The surface this nanobody covers on a bacterial YdhG-like domain-containing protein is made of helices and nearby loops, with acidic side chains set among hydrophobic ones.

The target sequence is: MGKIKNPQVAKVFNNYPSHLRQKLMLLRQLVLDVASEHKISDTLEETLKWGEPSYLTKTGSTVRIDWKSSAPEQYAMYFHCQTRLLDTFKELYSDKLKFEGNRAIIFHQDDEIPIDEVKHCILLSLTYHDRKHLTMLGI

The starting nanobody is: EVQLVESGGGLVQPGGSLTLSCAASGFTGSIPLYAWYRQAPGKKRELVAFITKGGSTSYMDSVKGRFTISRDNAKNSVYLQMNSLRAEDTAVYYCAAFLARGFGFSWGQGTLVTVSS

Modelled complex:
Amino acid sequence: MGKIKNPQVAKVFNNYPSHLRQKLMLLRQLVLDVASEHKISDTLEETLKWGEPSYLTKTGSTVRIDWKSSAPEQYAMYFHCQTRLLDTFKELYSDKLKFEGNRAIIFHQDDEIPIDEVKHCILLSLTYHDRKHLTMLGI
Amino acid sequence: EVQLVESGGGLVQPGGSLTLSCAASGFTGSIPLYAWYRQAPGKKRELVAFITKGGSTSYMDSVKGRFTISRDNAKNSVYLQMNSLRAEDTAVYYCAAFLARGFGFSWGQGTLVTVSS
Repeated sequence: MGKIKNPQVAKVFNNYPSHLRQKLMLLRQLVLDVASEHKISDTLEETLKWGEPSYLTKTGSTVRIDWKSSAPEQYAMYFHCQTRLLDTFKELYSDKLKFEGNRAIIFHQDDEIPIDEVKHCILLSLTYHDRKHLTMLGI
Repeated sequence: EVQLVESGGGLVQPGGSLTLSCAASGFTGSIPLYAWYRQAPGKKRELVAFITKGGSTSYMDSVKGRFTISRDNAKNSVYLQMNSLRAEDTAVYYCAAFLARGFGFSWGQGTLVTVSS
């Protein structure tokens, strides 16, 4: 089920430039796939936070995705900066993923998305509260 | 399928040293994290040490200062240098590799380390 049920989220996706929309729809699909594969879809909420498509679970920290016209050739997945999520991501995937500060994975529009690595990062965020006290988030 | 082959186990006297090796194959890319676990007779398997691709390490308290984990990414290998061995280090030692595909560990078959006079 890839259909966007929240009309406000659907409107945001429709307003992205078409080539970035396709990339952001892929990121969205990865969130849905992780939730389905790990049986947390029933708690997954798709909404807007600060105008950005946002994905919440009962057990996790929010994942957000967006494109900004100030950096038109890239798009991003955002994580809450007070978590240690990006510290773990950098330790595991610095050869595959690009980061901005302690809150964003950055994708260039011309690059292939590292699917398995991004799905793992999504899982860690969506189950964060179950993991936050564990070394390396209990990978 | 990922394969992990441990080697270097054996019989050693207390105070001795041993180097365990683990060669990984059957995957593409590089391994995000290797770990060594051990299981003594009648006990649960326990984490001994891990090393990330970024070079961070962690050790269980009882082996800190005596054991050193390292990795050689070109050879897809991980090592455990064990110094100042004690009888309580006797266990089957298992190599484990975390893979992004499948979000889990692959395990080797284990190598026996016996510390005895």

Residues are numbered sequentially along each chain, not by an antibody scheme. All structures and binding changes here are computed predictions, not measurements. Each candidate is built on the best design so far, the baseline, and compared with it.

Does A100N+F103Y damage binding? In the binder's CDR3, Ala100 sits against target Tyr93, Asp116 and Glu117, while Phe103 meets target His38, Lys119, His120 and Leu123. It does: predicted binding suffers. The complex cannot be modelled reliably, so either of the more polar side chains could be responsible.

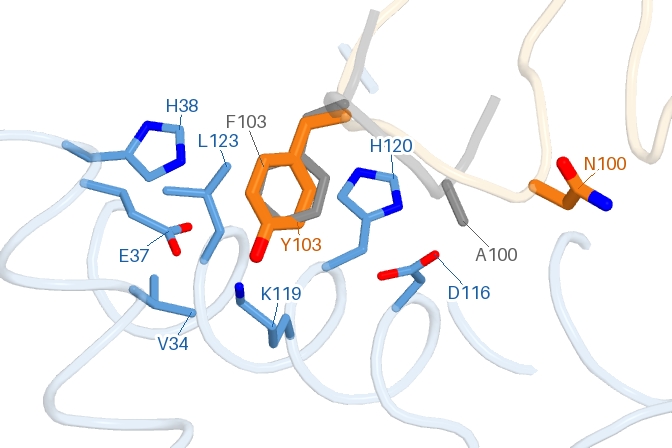
A100N+F103Y, with old side chains in gray, new ones in orange, and target residues including His38, Asp116 and His120 in blue. Dashes in these pictures mark polar contacts in a single prediction; the text follows the consensus of the predictions, so the two can differ.

Is there any benefit from S56K, which replaces a CDR2 serine hydrogen-bonded to target Glu91? Yes, a predicted benefit, and this becomes the baseline. Lys56 rests against Glu91 without that hydrogen bond. A positive charge probably suits the acidic neighbor, although no salt bridge appears.

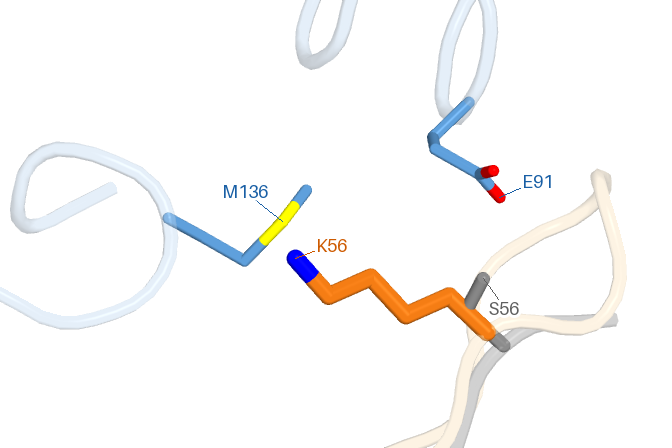
S56K beside target Glu91 and Met136.

Could G54R+G102L cost the binder some grip? Gly54 in CDR2 shares a backbone hydrogen bond with target Glu91, and Gly102 in CDR3 has no lasting target contact. No, the modelled grip tightens, and both mutations are kept. Arg54 lies along target Lys90 and Glu91 and hydrogen-bonds to the Lys90 backbone. Leu102 finds no steady partner, making arginine the likelier contributor, though neither is tested alone.

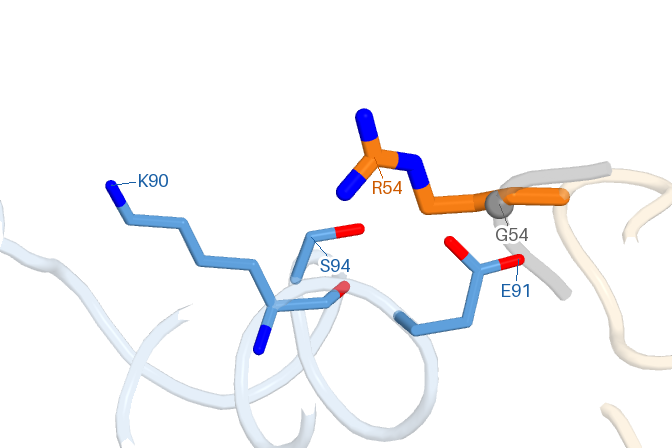
G54R with target Lys90, Glu91 and Ser94.

Is G55N+A100D an upgrade? Gly55 in CDR2 only grazes target Glu91, while Ala100 nestles against target Tyr93, Asp116 and Glu117. No, it is a large predicted downgrade, with no dependable binding arrangement. Aspartate may be repelled by the two acids beside position 100, but losing the flexible glycine could also matter.

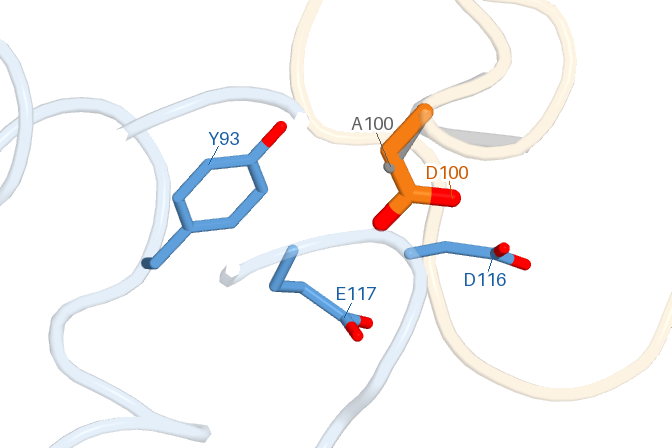
A100D with target Tyr93, Asp116 and Glu117.

Does binding rise, fall or hold with A100W, which swaps that same alanine for tryptophan? Predicted binding falls sharply. No convincing complex emerges, plausibly because the large ring cannot fit where a methyl group sat.

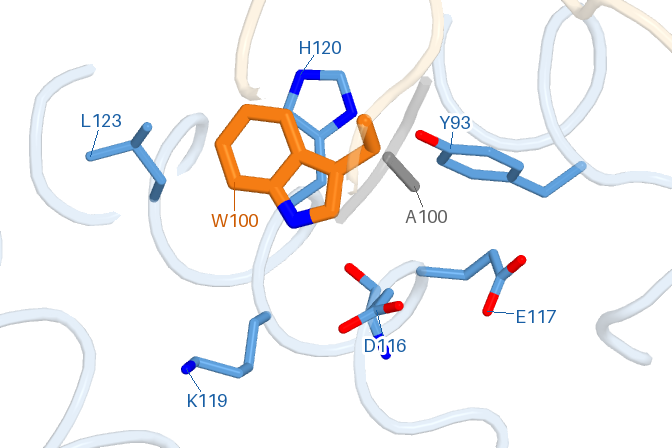
A100W among target residues including Tyr93, Asp116, Glu117 and His120.

Does A100L, a medium-sized hydrophobic replacement at that site, harm binding? It does, severely, in the prediction. Leu100 keeps alanine's partners and adds target His120, but binder Pro32 loses target Leu92 and Tyr93, and binder Leu33 loses Leu92. The extra bulk seems to lever CDR1 away, so a contact gained locally is paid for elsewhere.

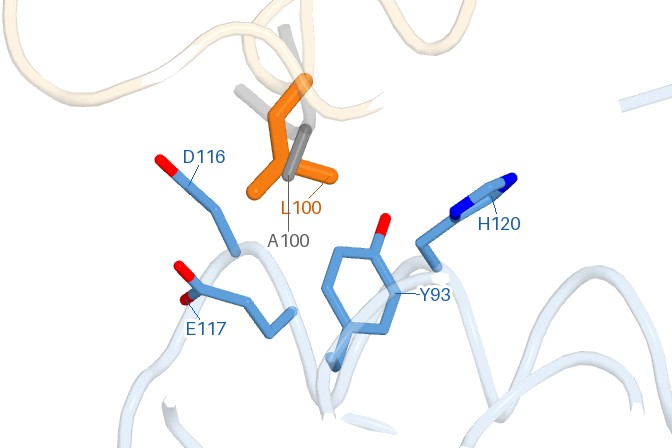
A100L with target Tyr93, Asp116, Glu117 and His120.

Is anything gained from K56H, where the baseline's lysine now touches target Glu91 and Met136? No, it is a predicted liability. His56 keeps only Glu91, and binder Arg54 loses its hydrogen bond to the target Lys90 backbone. Shorter and mostly uncharged, histidine probably lacks both lysine's reach and its attraction to the acid.

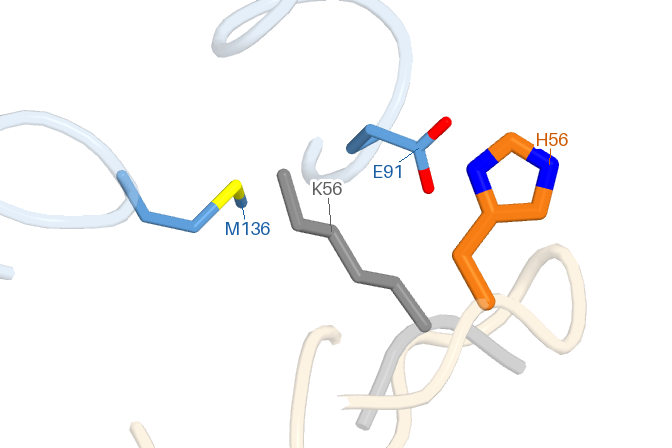
K56H beside target Glu91 and Met136.

Could P32L+F50D loosen the binder's hold? Pro32 in CDR1 rests on target Leu92 and Tyr93, and Phe50 in CDR2 covers target Thr135 and Met136. Yes, the predicted hold is far weaker, and the binder's placement becomes uncertain. Putting a charge against methionine and giving up a rigid proline are both plausible costs.

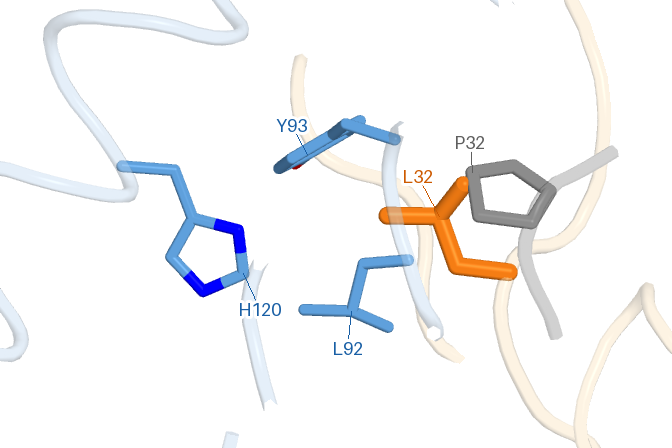
P32L with target Leu92, Tyr93 and His120.

Is F98L an improvement on the baseline, whose CDR3 phenylalanine leans on target His120? Yes, it is a predicted upgrade and is carried forward. Leu98 keeps His120 and also reaches target Leu92. The smaller side chain remains hydrophobic and appears to fit between them better than a flat ring does.

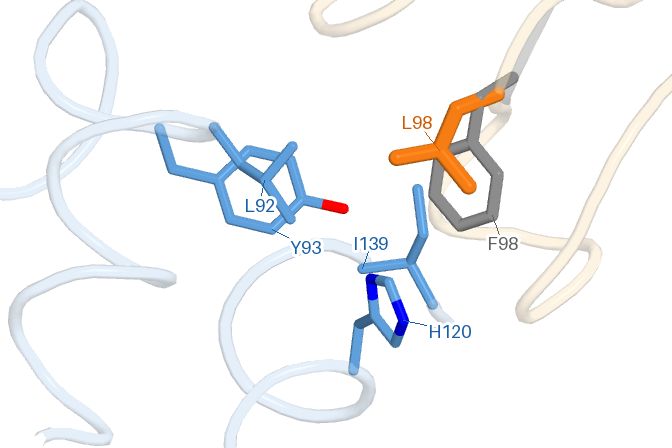
F98L with target Leu92, Tyr93, His120 and Ile139.

Which way does K56S+L98I move binding, given that Lys56 touches target Glu91 and Leu98 spans target Leu92 and His120? Computed binding drops steeply. Ser56 regains its hydrogen bond to Glu91, while Ile98 trades leucine's partners for target Ile139. Undoing the earlier lysine gain probably hurts, and isoleucine's branch near the backbone may fit poorly, but their shares cannot be separated.

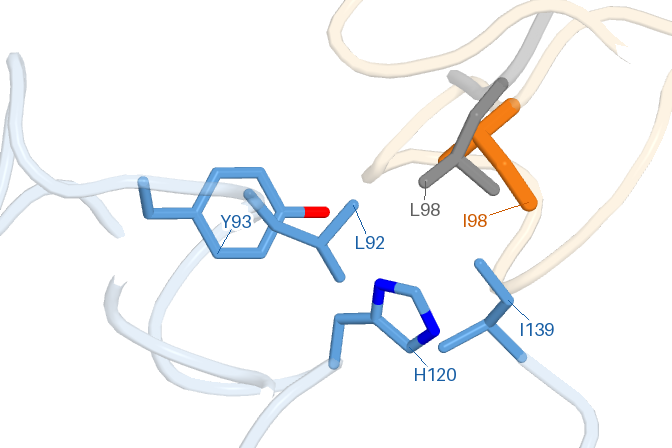
L98I with target Leu92, Tyr93, His120 and Ile139.

Does R54Q+A100R damage binding? Arg54 engages target Glu91 and the Lys90 backbone, and Ala100 still adjoins target Tyr93, Asp116 and Glu117. It does: predicted binding suffers badly, leaving no trustworthy structure. Arginine would complement those acids, but its bulk probably counts for more at position 100. The change at 54 may add to the loss.

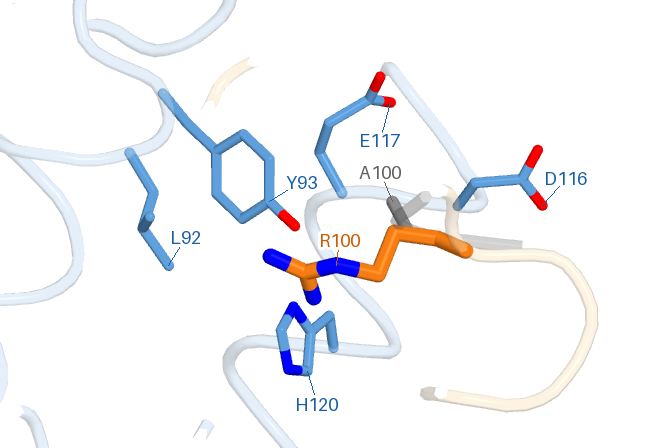
A100R, with the variant laid onto the earlier design's pose, near target Tyr93, Asp116 and Glu117.

Is there any benefit from R54Y+K56Y, which replaces both basic residues touching target Glu91? None: it is a major predicted liability. Both tyrosines touch Glu91. Tyr54 also meets target Ser94 and hydrogen-bonds to the backbones of Ser94 and Asp95, while Tyr56 reaches target Met136. These contacts do not explain the drop, but removing two positive charges from an acidic patch might.

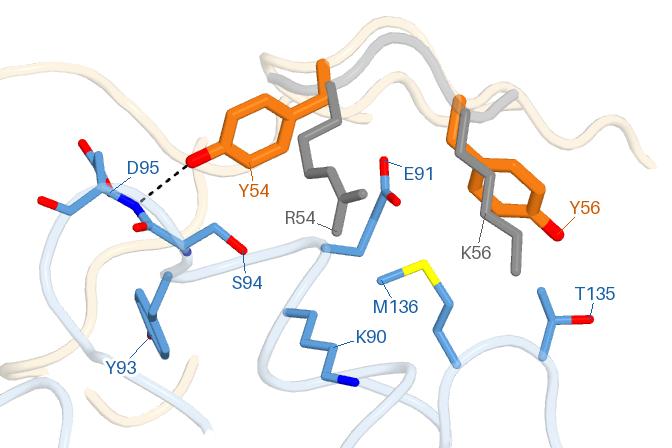
R54Y+K56Y with target residues including Lys90, Glu91, Ser94, Asp95 and Met136.

Could L98D, changing the leucine between target Leu92 and His120, cost some grip? Yes, the modelled grip loosens greatly, and no reliable docking remains. Aspartate likely pays heavily for shedding water in a spot that suits a hydrophobic side chain.

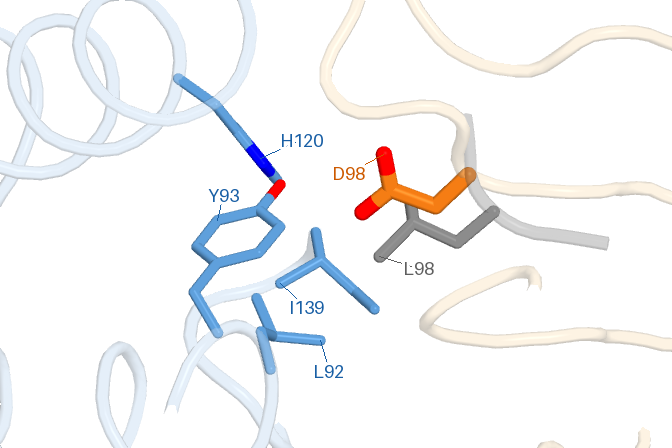
L98D with target Leu92, Tyr93, His120 and Ile139.

Is T52V an upgrade? Thr52 in CDR2 hydrogen-bonds to target Glu91 and sits against both it and Met136. No, it is a predicted downgrade. Val52 only brushes Glu91, and binder Arg54 loses its hold on target Lys90 and Glu91. Valine has nearly threonine's shape but no hydroxyl, which suggests that this hydrogen bond helps position the loop.

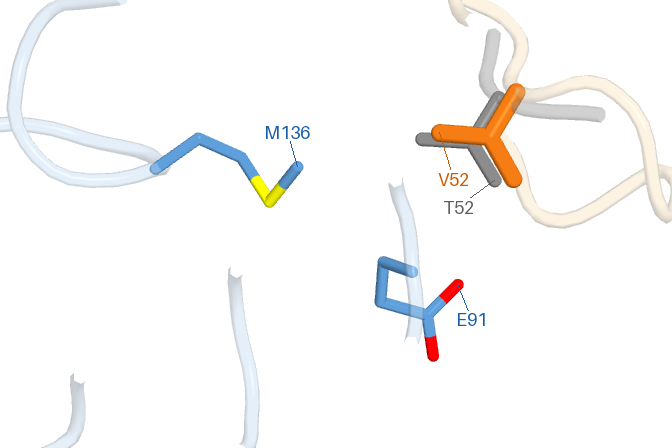
T52V beside target Glu91 and Met136.

Is binding increased, decreased or unchanged by F103N, which replaces the ring lying across target Val34, His38, Lys119, His120 and Leu123? It is predicted to decrease. Asn103 loses Val34 and Lys119, and binder Lys53 no longer presses against target Asp95. A small polar amide probably covers this patch less well.

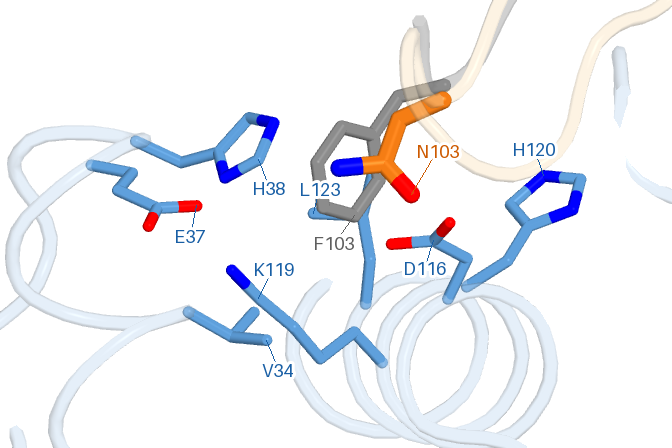
F103N with target residues including Val34, His38, Lys119, His120 and Leu123.

Does P32L+R54N hurt binding, with Pro32 seated on target Leu92 and Tyr93, and Arg54 on target Lys90 and Glu91? It does: computed binding weakens, and the nanobody docks differently. Leu32 now meets target Asp116, Glu117 and His120, while Asn54 merely skims target Asp95, Lys96 and Glu117. Either original residue may help set the binder's orientation.

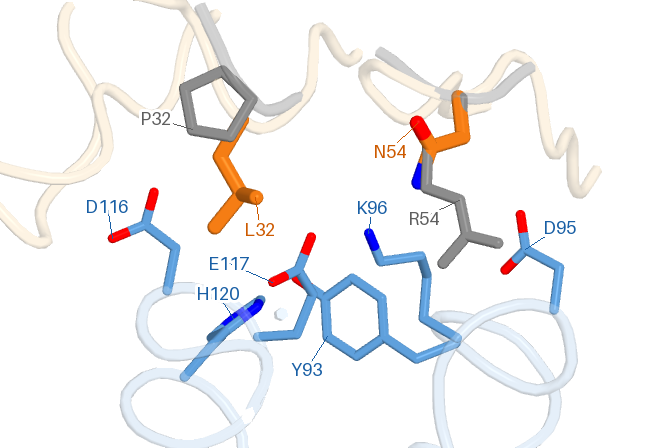
P32L+R54N, with the old binder laid onto the new pose, near target Asp95, Lys96, Asp116, Glu117 and His120.

The best design of the series carries G54R+S56K+F98L+G102L. Its interface is modelled with confidence, and its predicted binding is far better than the starting nanobody's.

Its sequence is: EVQLVESGGGLVQPGGSLTLSCAASGFTGSIPLYAWYRQAPGKKRELVAFITKRGKTSYMDSVKGRFTISRDNAKNSVYLQMNSLRAEDTAVYYCAALLARLFGFSWGQGTLVTVSS

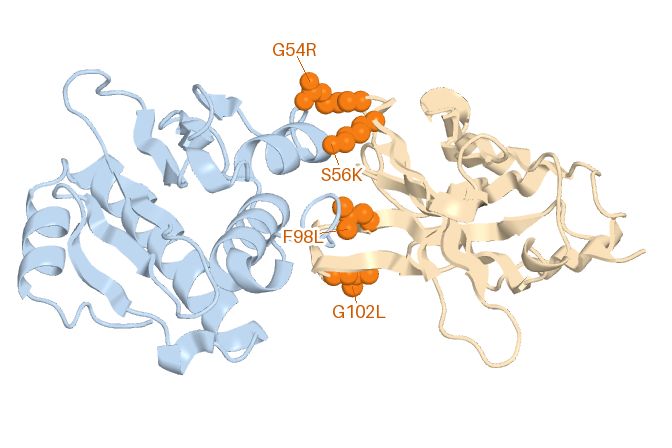
The whole final complex, with the target in pale blue, the binder in pale orange and side chains that differ from the start as orange spheres.

Against this target, the predictions favor a positively charged CDR2. Binder Arg54 and Lys56 lie against target Glu91, binder Lys53 forms a salt bridge with target Asp95, and the hydroxyl of binder Thr52 hydrogen-bonds to Glu91.

They also favor well-fitted hydrophobic side chains on the binder: leucine at 98 between target Leu92 and His120, and phenylalanine at 103 over the patch around target His38 and Leu123. Binder Pro32 and Phe50 look worth keeping too, though they are only changed alongside other mutations.

Binder position 100 appears to need something as small as alanine, since every candidate that enlarges it fares worse. The predictions argue against adding bulk there, putting polar or charged groups at the hydrophobic contacts, and trading CDR2's positive charges for aromatic rings, even when the replacements touch more of the target.